User: The target is a DUF503 domain-containing protein: MRSRVVTFSFRTDVSGERQDQILNEIAGWKQIEGASHLNRDAKLGLLQRLCYAYVSHDADTDDVVRRLNEFPEIETASEPPRRHL
The starting binder is an antibody Fv: VH: DVQLQESGPSLVKPSQTLSLTCSVTGDEAEDDIWSWIRKFPGNRLEYMGYVLDGGSTNYNPSLKSRISITRDTSKNQYYLDLNSVTTEDTATYYCANLLDPYWGQGTLVTVSA VL: DIVLTQSPATLSVTPGNSVSLSCRASQSVYHNNHWYQQKSHESPRLLIKFAKFGGSGIPSRFSGSGSGTDFTLSINSVETEDFGMYFCQQFNLGPDTFGGGTKLEIK

Structure prediction before any mutation:
């Protein structure tokens, strides 16, 4: 069974240090296995703010997205769109 | 389940462009990060870069002047172009999904005159 | 780039015994570490995510621990199917990097 993932982005005015504090906080949620930046290169701007979180198998992904969107520092959070292959 | 398969030439001459295709098949896929990773002789792995479904890219700085990763989401295909190759680019090339990390089977590319 | 040093380079073990594989980072990567298994002629398979969570379908005999700079993959009661290469990965800063691998082989 593969991991379920949510993506989210920080607002542009949120410092890297604050982003890391929030990532450490949400990594402690029972609903979350871990969370990290998608791109760790400081020179990439918008991609620097993009993050992902692995949702625990038994957790409700919609609840995780809702909790993430409660952070004022987070601009958007959502489950990735799906497409048929 | 989702499957990744690399395709392209197994032999490329120095100074040419190495071009590979990653085909994504199987069940539904999430909007994702499609990456290229290579394994050199001697088991050293190197992250090369990725492309998002929206077209944004990130490249390893060591390759930035030579690499291009692109996509055609209507075909569920992702592409690697590596310019100006040398024998040091001989490696097994993998495409991989970074968010639900699993890897294609790999394709060996040899760079030789 | 963050360097990951895996040790030992080769580990010979009799099936049924337990082993631990080491991965050391040149600077803290917090919990941003994955472990992969690669058997001969196969693609890498995710074993351990975020240092300690087993990947999908991974037997419970595989476990991970550590944070910061020191990470350990433990295999309790090695089975014959476990022989192959094991790689650690960091995704904390800069380009992702991998360790040089540990070859697990039959003693």
């Amino acid at each position: 069974m593969r991991s379920r993932v949510v993506t989210f982005s920080f607002r542009t005015d949120v410092s890297g240090e604050r982003q890391d504090q929030i990532l450490n906080e949400i990594a402690g949620w029972k609903q979350i296995e871990g969370a990290s930046h998608l791109n760790r290169d400081a020179k990439l701007g918008l991609l620097q703010r993009l993050c992902y979180a692995y949702v625990s198998h038994d957790a409700d992904t919609d609840d995780v997205v809702r909790r993430l969107n409660e952070f004022p520092e987070i601009e958007t959070a959502s489950e990735p769109p799906r497409r048929h292959l | 389940d989702v499957q990744l398969q690399e395709s392209g030439p197994s032999l490329v001459k120095p100074s040419q462009t190495l071009s590979l295709t990653c085909s994504v098949t199987g069940d539904e896929a999430e909007d994702d990060i499609w990456s290229w990773i290579r394994k050199f002789p001697g088991n050293r792995l190197e992250y090369m870069g990725y492309v998002l479904d929206g077209g944004s890219t990130n490249y390893n700085p060591s390759l930035k002047s030579r690499i291009s990763i692109t996509r055609d989401t209507s075909k569920n295909q992702y592409y690697l172009d590596l310019n100006s190759v040398t024998t040091e680019d001989t490696a097994t090339y993998y495409c991989a999904n970074l968010l639900d990390p699993y890897w294609g089977q790999g394709t060996l590319v040899t760079v030789s005159a | 780039d963050i360097v990951l040093t895996q040790s030992p380079a080769t580990l010979s073990v009799t099936p049924g015994n337990s082993v631990s594989l080491s991965c050391r980072a040149s600077q803290s990567v917090y919990h941003n570490n994955h472990w992969y298994q690669q058997k001969s002629h196969e693609s890498p398979r995710l074993l351990i995510k975020f240092a300690k969570f087993g990947g999908s379908g991974i037997p419970s005999r595989f476990s991970g621990s550590g944070s910061g700079t020191d990470f350990t993959l433990s295999i309790n009661s090695v089975e014959t199917e476990d022989f192959g290469m094991y790689f650690c990965q960091q995704f904390n800063l800069g380009p992702d990097t991998f360790g040089g691998g540990t070859k697990l082989e039959i003693k």
How does it sit on the target?

Expert: Every structure and outcome here is computed, not measured. H: and L: mark the binder's heavy and light chains, target residues have no prefix, and numbering runs sequentially along each chain.

L:F50 lies across the target's strands at G34, A35, S36, Y52 and Y54, with L:F53 against E33 and H:L99 against V5 and Y52. CDR-H1 pairs its backbone with P81 and R83, while CDR-L3 holds R40. Each design is compared with the parent, the best so far, and its swaps carry forward only if it does better.

User: Does H:Y50P/H:D100L/L:F50A do anything to binding at all?

Expert: Yes, it is predicted to weaken it greatly. In the parent, H:Y50 grazes L38 and N39, H:D100 forms a salt bridge with R2, and L:F50 covers the strands. With all three replaced, no reliable pose emerges, so the damage cannot be assigned to one swap.

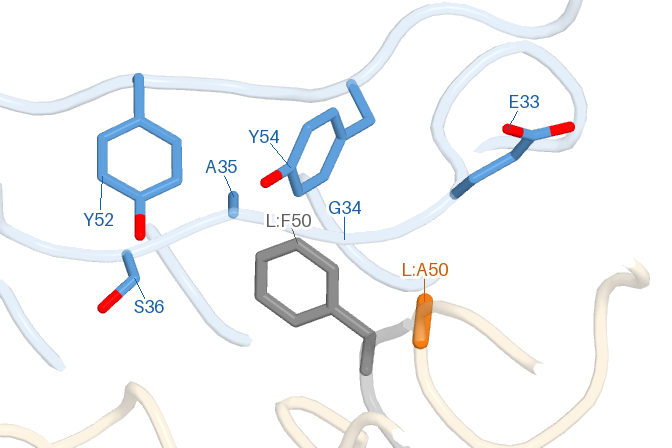
L:F50A beside target G34, S36, Y52 and Y54, with the old side chain gray, the new one orange and target residues blue. Here and below, any dashes link polar atoms that lie close in one sampled model; the discussion ignores those that don't recur across predictions.

User: Will the target be bound less tightly after H:L52A/H:D53L/L:F50R?

Expert: Yes, far less tightly, the prediction says, and the binder finds no dependable placement. H:L52 only brushes L38 and L50 in the parent, and H:D53 has no stable contact. That makes the missing L:F50 ring the likeliest cause, though it is not isolated here.

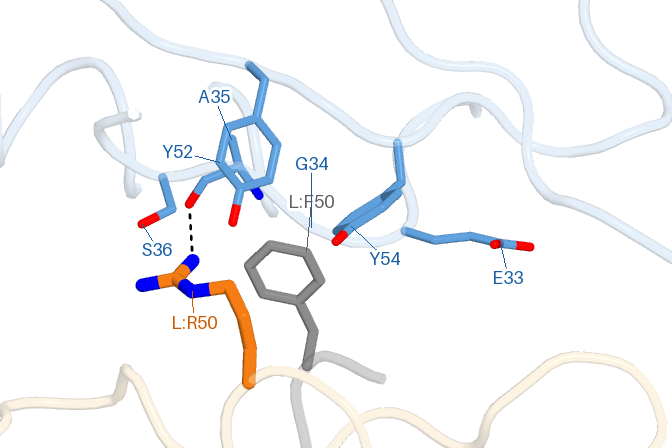
L:F50R with target G34, A35, S36, Y52 and Y54.

User: With L:D96F, is binding to the target tightened or loosened?

Expert: Loosened, by the look of the model. The CDR-L3 aspartate pairs with R40, whereas phenylalanine just skims L38, and CDR-H1 rearranges its hydrogen bonds around P81 and R83. A polar side chain may suit this spot better than a nonpolar ring.

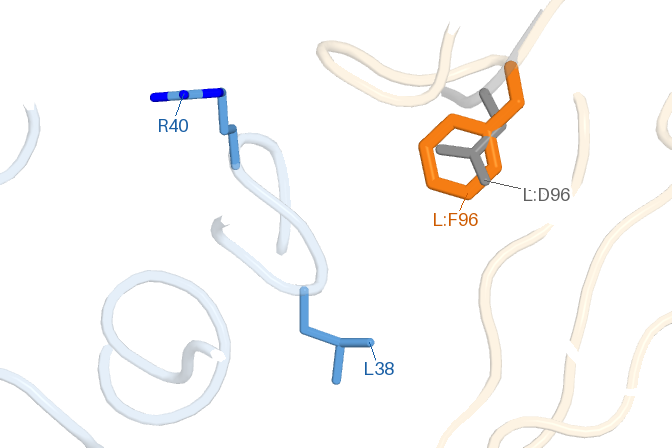
L:D96F with target L38 and R40.

User: What does H:D27N/H:Y50I/L:G94I do to the binder's affinity for the target?

Expert: It lowers the predicted affinity. H:N27 gains a backbone hydrogen bond with L85, and H:I50 stays marginal, like the tyrosine before it. In CDR-L3, L:I94 rests against N39 but loses glycine's backbone bond to R40. A branched residue may restrict that loop, although any of the swaps could contribute.

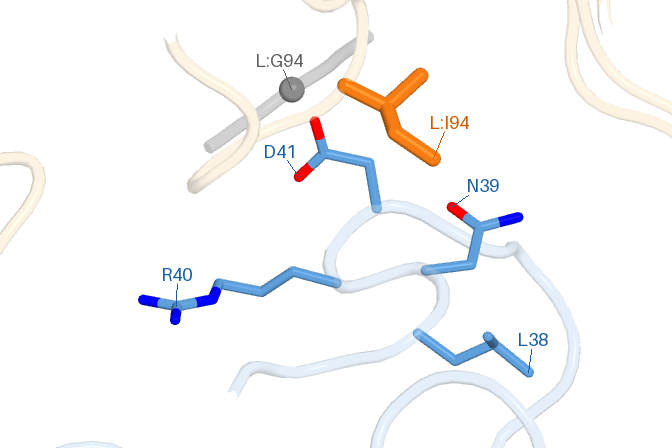
L:G94I with target L38, N39, R40 and D41.

User: Does L:S56H affect binding at all?

Expert: Not really, it is computed to be neutral. The CDR-L2 serine hydrogen-bonds to the backbone of M1, while histidine finds no lasting partner. The bond from L:K49 to S3 also goes, suggesting that these contacts with the target's N-terminus count for little.

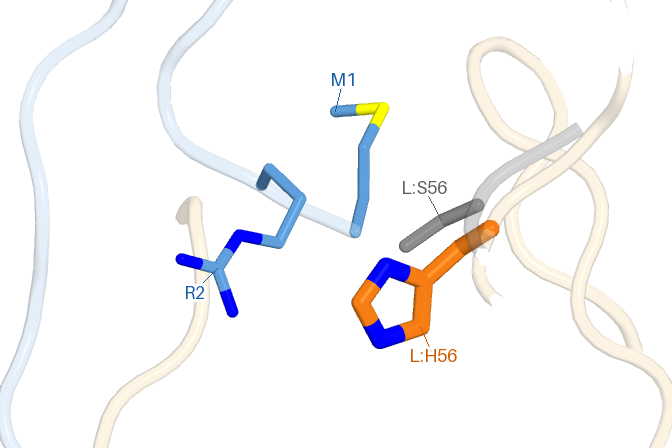
L:S56H with target M1 and R2.

User: Will the target be held less tightly after L:N92Y?

Expert: No, more tightly in the prediction, and this becomes the parent. Asparagine hardly reaches R40, but tyrosine lies against it, plausibly because a flat ring suits arginine's long chain and planar tip. CDR-H2 also gains packing on L38 and L47, though some hydrogen bonds disappear, including that from L:F91 to R40.

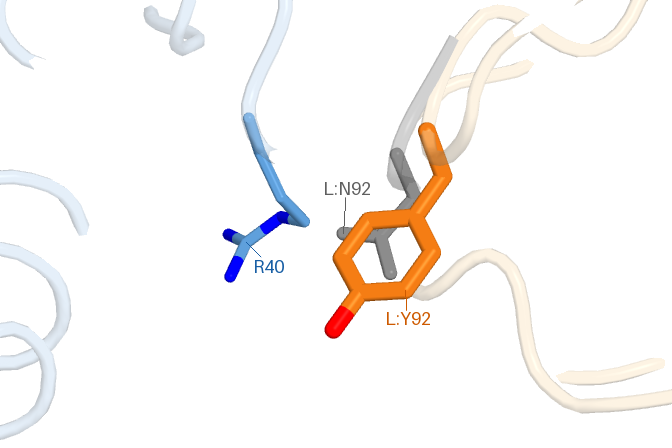
L:N92Y with target R40.

User: With L:F50S, is binding tightened or loosened?

Expert: Loosened, going by the model. Serine hydrogen-bonds to the backbone of E33 but gives up the ring's spread over G34, A35, S36, Y52 and Y54. Those small residues and tyrosines probably form a surface that rewards broad aromatic cover more than a polar bond.

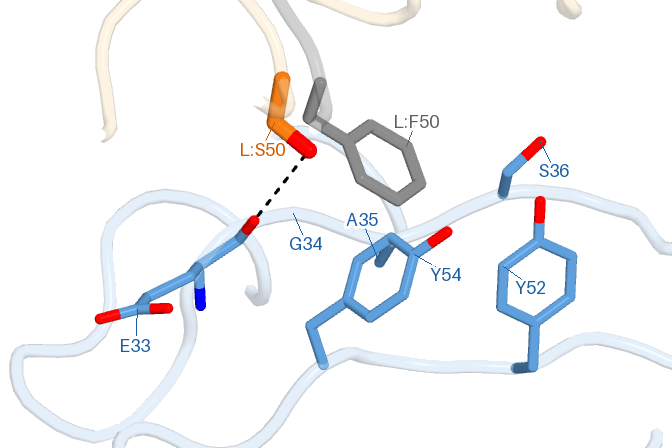
L:F50S with target E33, G34, S36, Y52 and Y54.

User: What does H:Y50L/H:L99M/L:F53K do to affinity?

Expert: It sharply lowers the computed affinity. H:L50 keeps the tyrosine's contact with L38. H:M99 meets V5 instead of Y52 and loses the backbone bond to Y54, roles that pass to H:L98. L:K53 still leans on E33 and adds hydrogen bonds to the backbone of I32 and E33. The whole pose moves, so no single cause stands out.

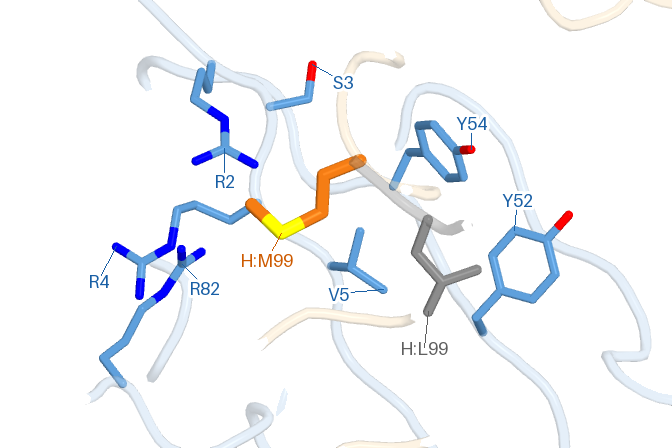
H:L99M with target V5, Y52 and Y54.

User: Does L:F53L do anything to binding?

Expert: Yes, it is predicted to weaken it severely. Both side chains sit against E33, so the local contacts don't explain the size of the drop. Elsewhere the heavy chain loses contacts with R2 and S3, while bonds to Y54 and D20 appear. This CDR-L2 ring may help set how the Fv sits.

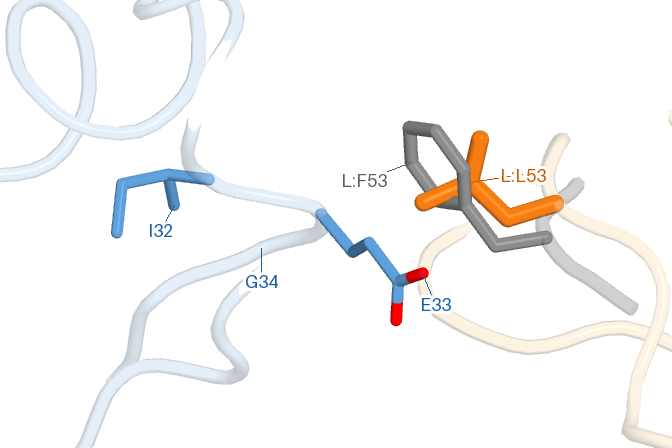
L:F53L with target I32, E33 and G34.

User: Will the target be bound less tightly after H:D31Y/L:F91I?

Expert: No, more tightly as modelled, so both swaps join L:N92Y in the parent. H:D31 only grazes P81, whereas tyrosine settles onto nonpolar V5 and P80. L:F91 skims S36 and Y52, whereas isoleucine lies against R40 and its backbone bonds to S36 and R40. CDR-H1 also gains salt bridges to R82 and R83. Either swap could account for the gain.

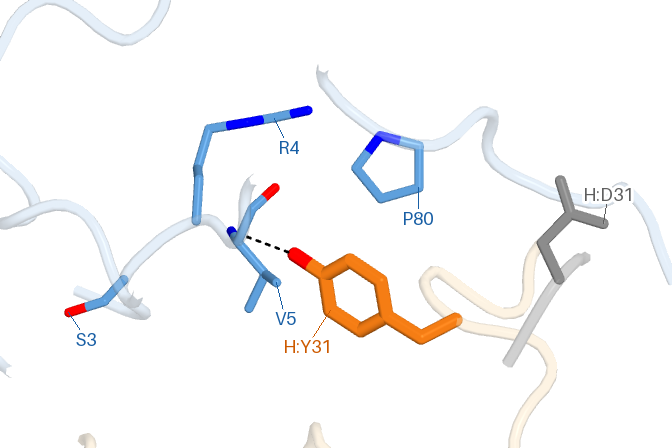
H:D31Y with target V5 and P80, the old binder laid onto the new pose.

User: With H:N58Y/L:L93E, does binding tighten or loosen?

Expert: It loosens, judging by the prediction. H:N58 in CDR-H2 hydrogen-bonds to N39, and tyrosine replaces that bond with packing. L:E93 stays at the fringe of R40, as leucine does. Some packing on L38 and the L:I91 bond to R40 also vanish, and these losses may together outweigh the new contacts with R2 and R40.

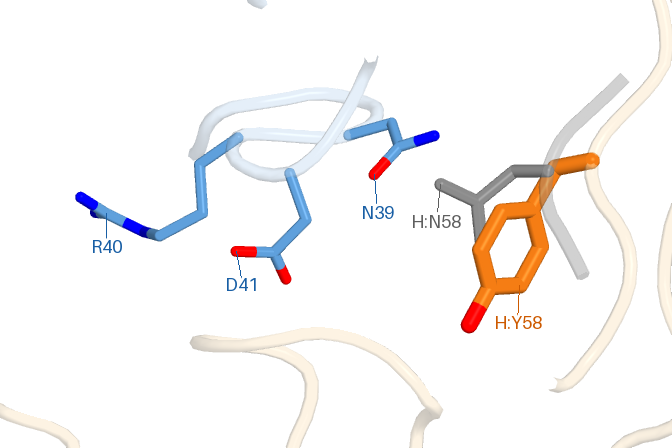
H:N58Y with target N39, R40 and D41.

User: What does H:L52Y/H:L99F/H:D100Y do to the binder's affinity?

Expert: It raises the predicted affinity, and all three swaps carry forward. H:Y52 extends leucine's contact with L38 to L47 and L50. H:F99 keeps L38, Y52 and the backbone bond to Y54, and adds V5, T7 and P80. H:Y100 stays against R2 without the salt bridge. Larger rings probably fill this mostly nonpolar face better, but their separate shares are unknown.

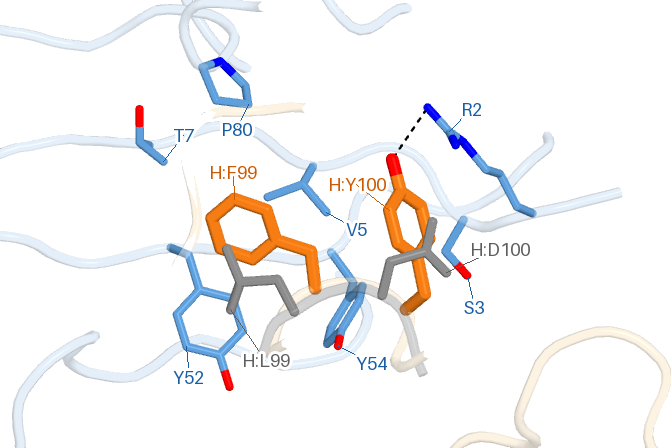
H:L99F/H:D100Y with target R2, V5, T7, Y52, Y54 and P80.

User: Does H:D53E/L:F53V/L:L93T change binding at all?

Expert: Yes, it weakens it in the model. H:D53 now forms a salt bridge with R83, which the longer glutamate fails to keep. L:V53 still touches E33, and L:T93 turns a glancing contact into packing on R40 and a hydrogen bond to D41. The lost bridge or the lost ring could be responsible.

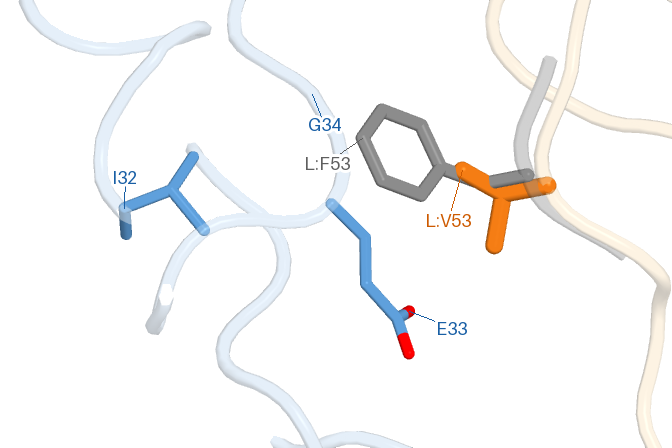
L:F53V with target I32, E33 and G34.

User: Will the target be bound less tightly after L:P95N?

Expert: No, it is expected to be bound about equally tightly. Neither residue at this CDR-L3 position keeps a contact with the target. R40 loses its links to L:I91 and L:D96 but gains packing and a hydrogen bond from L:Y92, which may compensate.

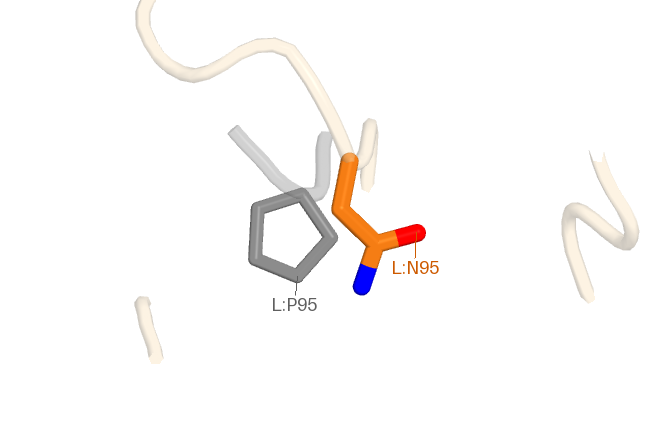
L:P95N, with no target residue close enough to be drawn.

User: With H:Y52D/L:Y30T/L:F53Q, is binding tightened or loosened?

Expert: Greatly loosened, by the look of the prediction. H:D52 gives up the tyrosine's hold on L38, L47 and L50, a leucine patch unlikely to welcome a small charged group. L:T30 loses only a faint touch on N24, and L:Q53 remains against E33. Since L:F53L alone is so costly, H:Y52D need not be the whole cause.

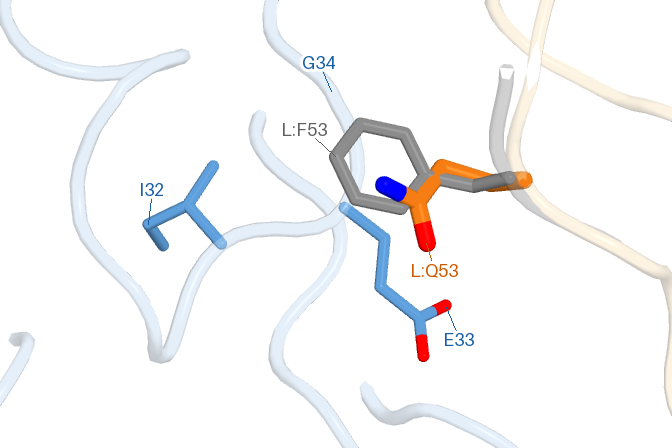
L:F53Q with target I32, E33 and G34.

User: What does H:I33V/H:S56L do to affinity?

Expert: Nothing meaningful; the computed affinity holds steady. H:V33 sits more firmly against L38 than isoleucine does, and H:L56 rests on helix residue L47 just as serine does. Extra nonpolar bulk there brings no evident benefit in this pairing.

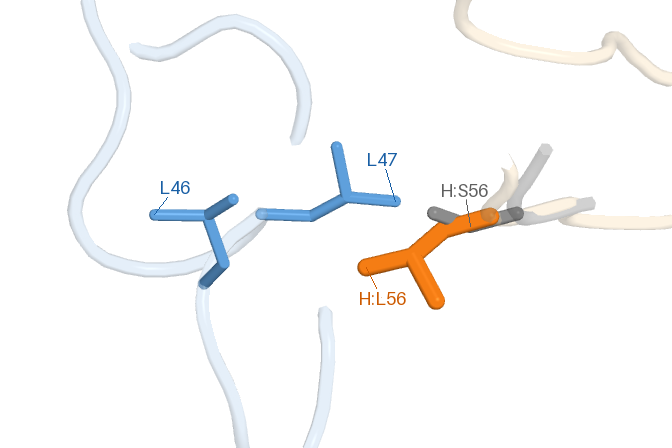
H:S56L with target L46 and L47.

User: Does H:L98Y do anything to binding at all?

Expert: Not really, the prediction is neutral. Tyrosine keeps this CDR-H3 position against L38 and Y52 but loses the backbone bond to Y54, while H:Y31 shifts from P81 toward V5. The ring reaches no new partner, which may be why its size adds nothing.

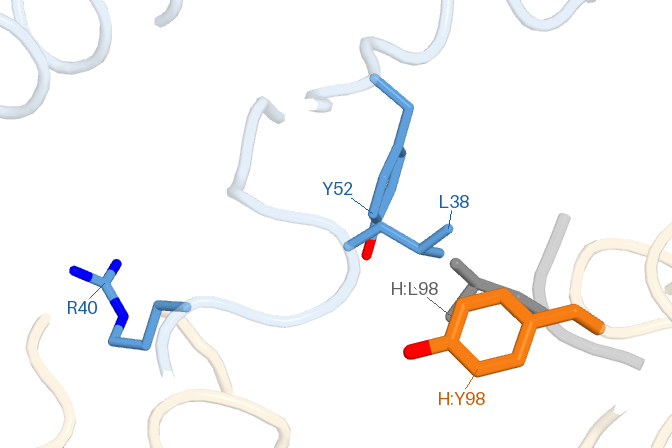
H:L98Y with target L38, R40 and Y52.

User: Will the target be held less tightly after L:L93T/L:D96R?

Expert: No, about as tightly in the model, so the parent stays. L:R96 exchanges the salt bridge with R40 for a hydrogen bond to the backbone of L38. L:T93 lies against R40, which leucine only brushes, and bonds to D41. The new polar contacts may offset the lost charge pair.

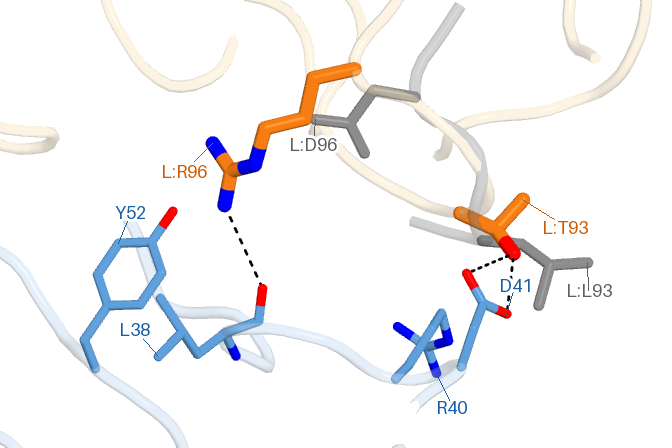
L:L93T/L:D96R with target L38, R40, D41 and Y52.

User: Which design comes out best?

Expert: The one carrying H:D31Y/H:L52Y/H:L99F/H:D100Y/L:F91I/L:N92Y. It is predicted to bind far better than the start, with a confidently modelled interface.
Its sequence is: VH: DVQLQESGPSLVKPSQTLSLTCSVTGDEAEYDIWSWIRKFPGNRLEYMGYVYDGGSTNYNPSLKSRISITRDTSKNQYYLDLNSVTTEDTATYYCANLFYPYWGQGTLVTVSA VL: DIVLTQSPATLSVTPGNSVSLSCRASQSVYHNNHWYQQKSHESPRLLIKFAKFGGSGIPSRFSGSGSGTDFTLSINSVETEDFGMYFCQQIYLGPDTFGGGTKLEIK

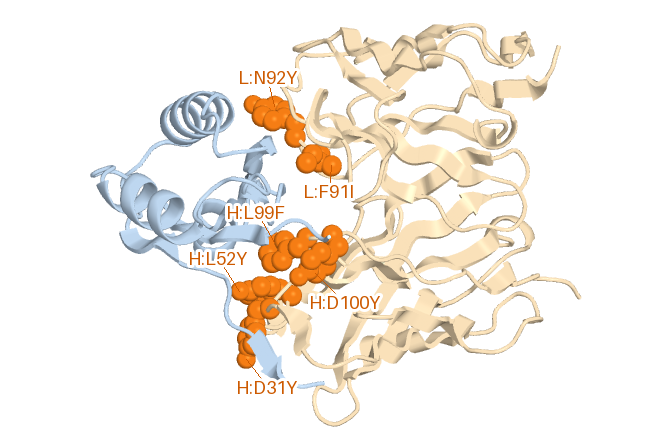
The whole final complex, target pale blue and binder pale orange, with side chains that differ from the start as orange spheres.

User: What does this target want from a binder?

Expert: The predictions favor aromatic cover of its strands and neighboring leucines. Single swaps support phenylalanine at L:50, spanning G34 to S36, Y52 and Y54, and at L:53 beside E33. They also support tyrosine at L:92 near R40, although that contact comes and goes. H:F99 among V5, Y52 and P80, H:Y52 on the leucine patch, H:Y31 near P81, H:Y100 on R2 and the smaller L:I91 are favored only as parts of combinations.

Around that core, the best model keeps polar anchors: CDR-H1 backbone pairing along P81 to L85, acidic H:E28, H:E30 and H:D53 facing R82 and R83, H:N58 at N39, and L:D96 at R40.

The predictions argue against removing the rings at L:50 and L:53 or placing phenylalanine at L:96, and less directly against aspartate at H:52. Extra bulk at H:56, H:98 or L:56 earns nothing evident, so larger side chains seem most useful where they reach target surface that the smaller ones miss.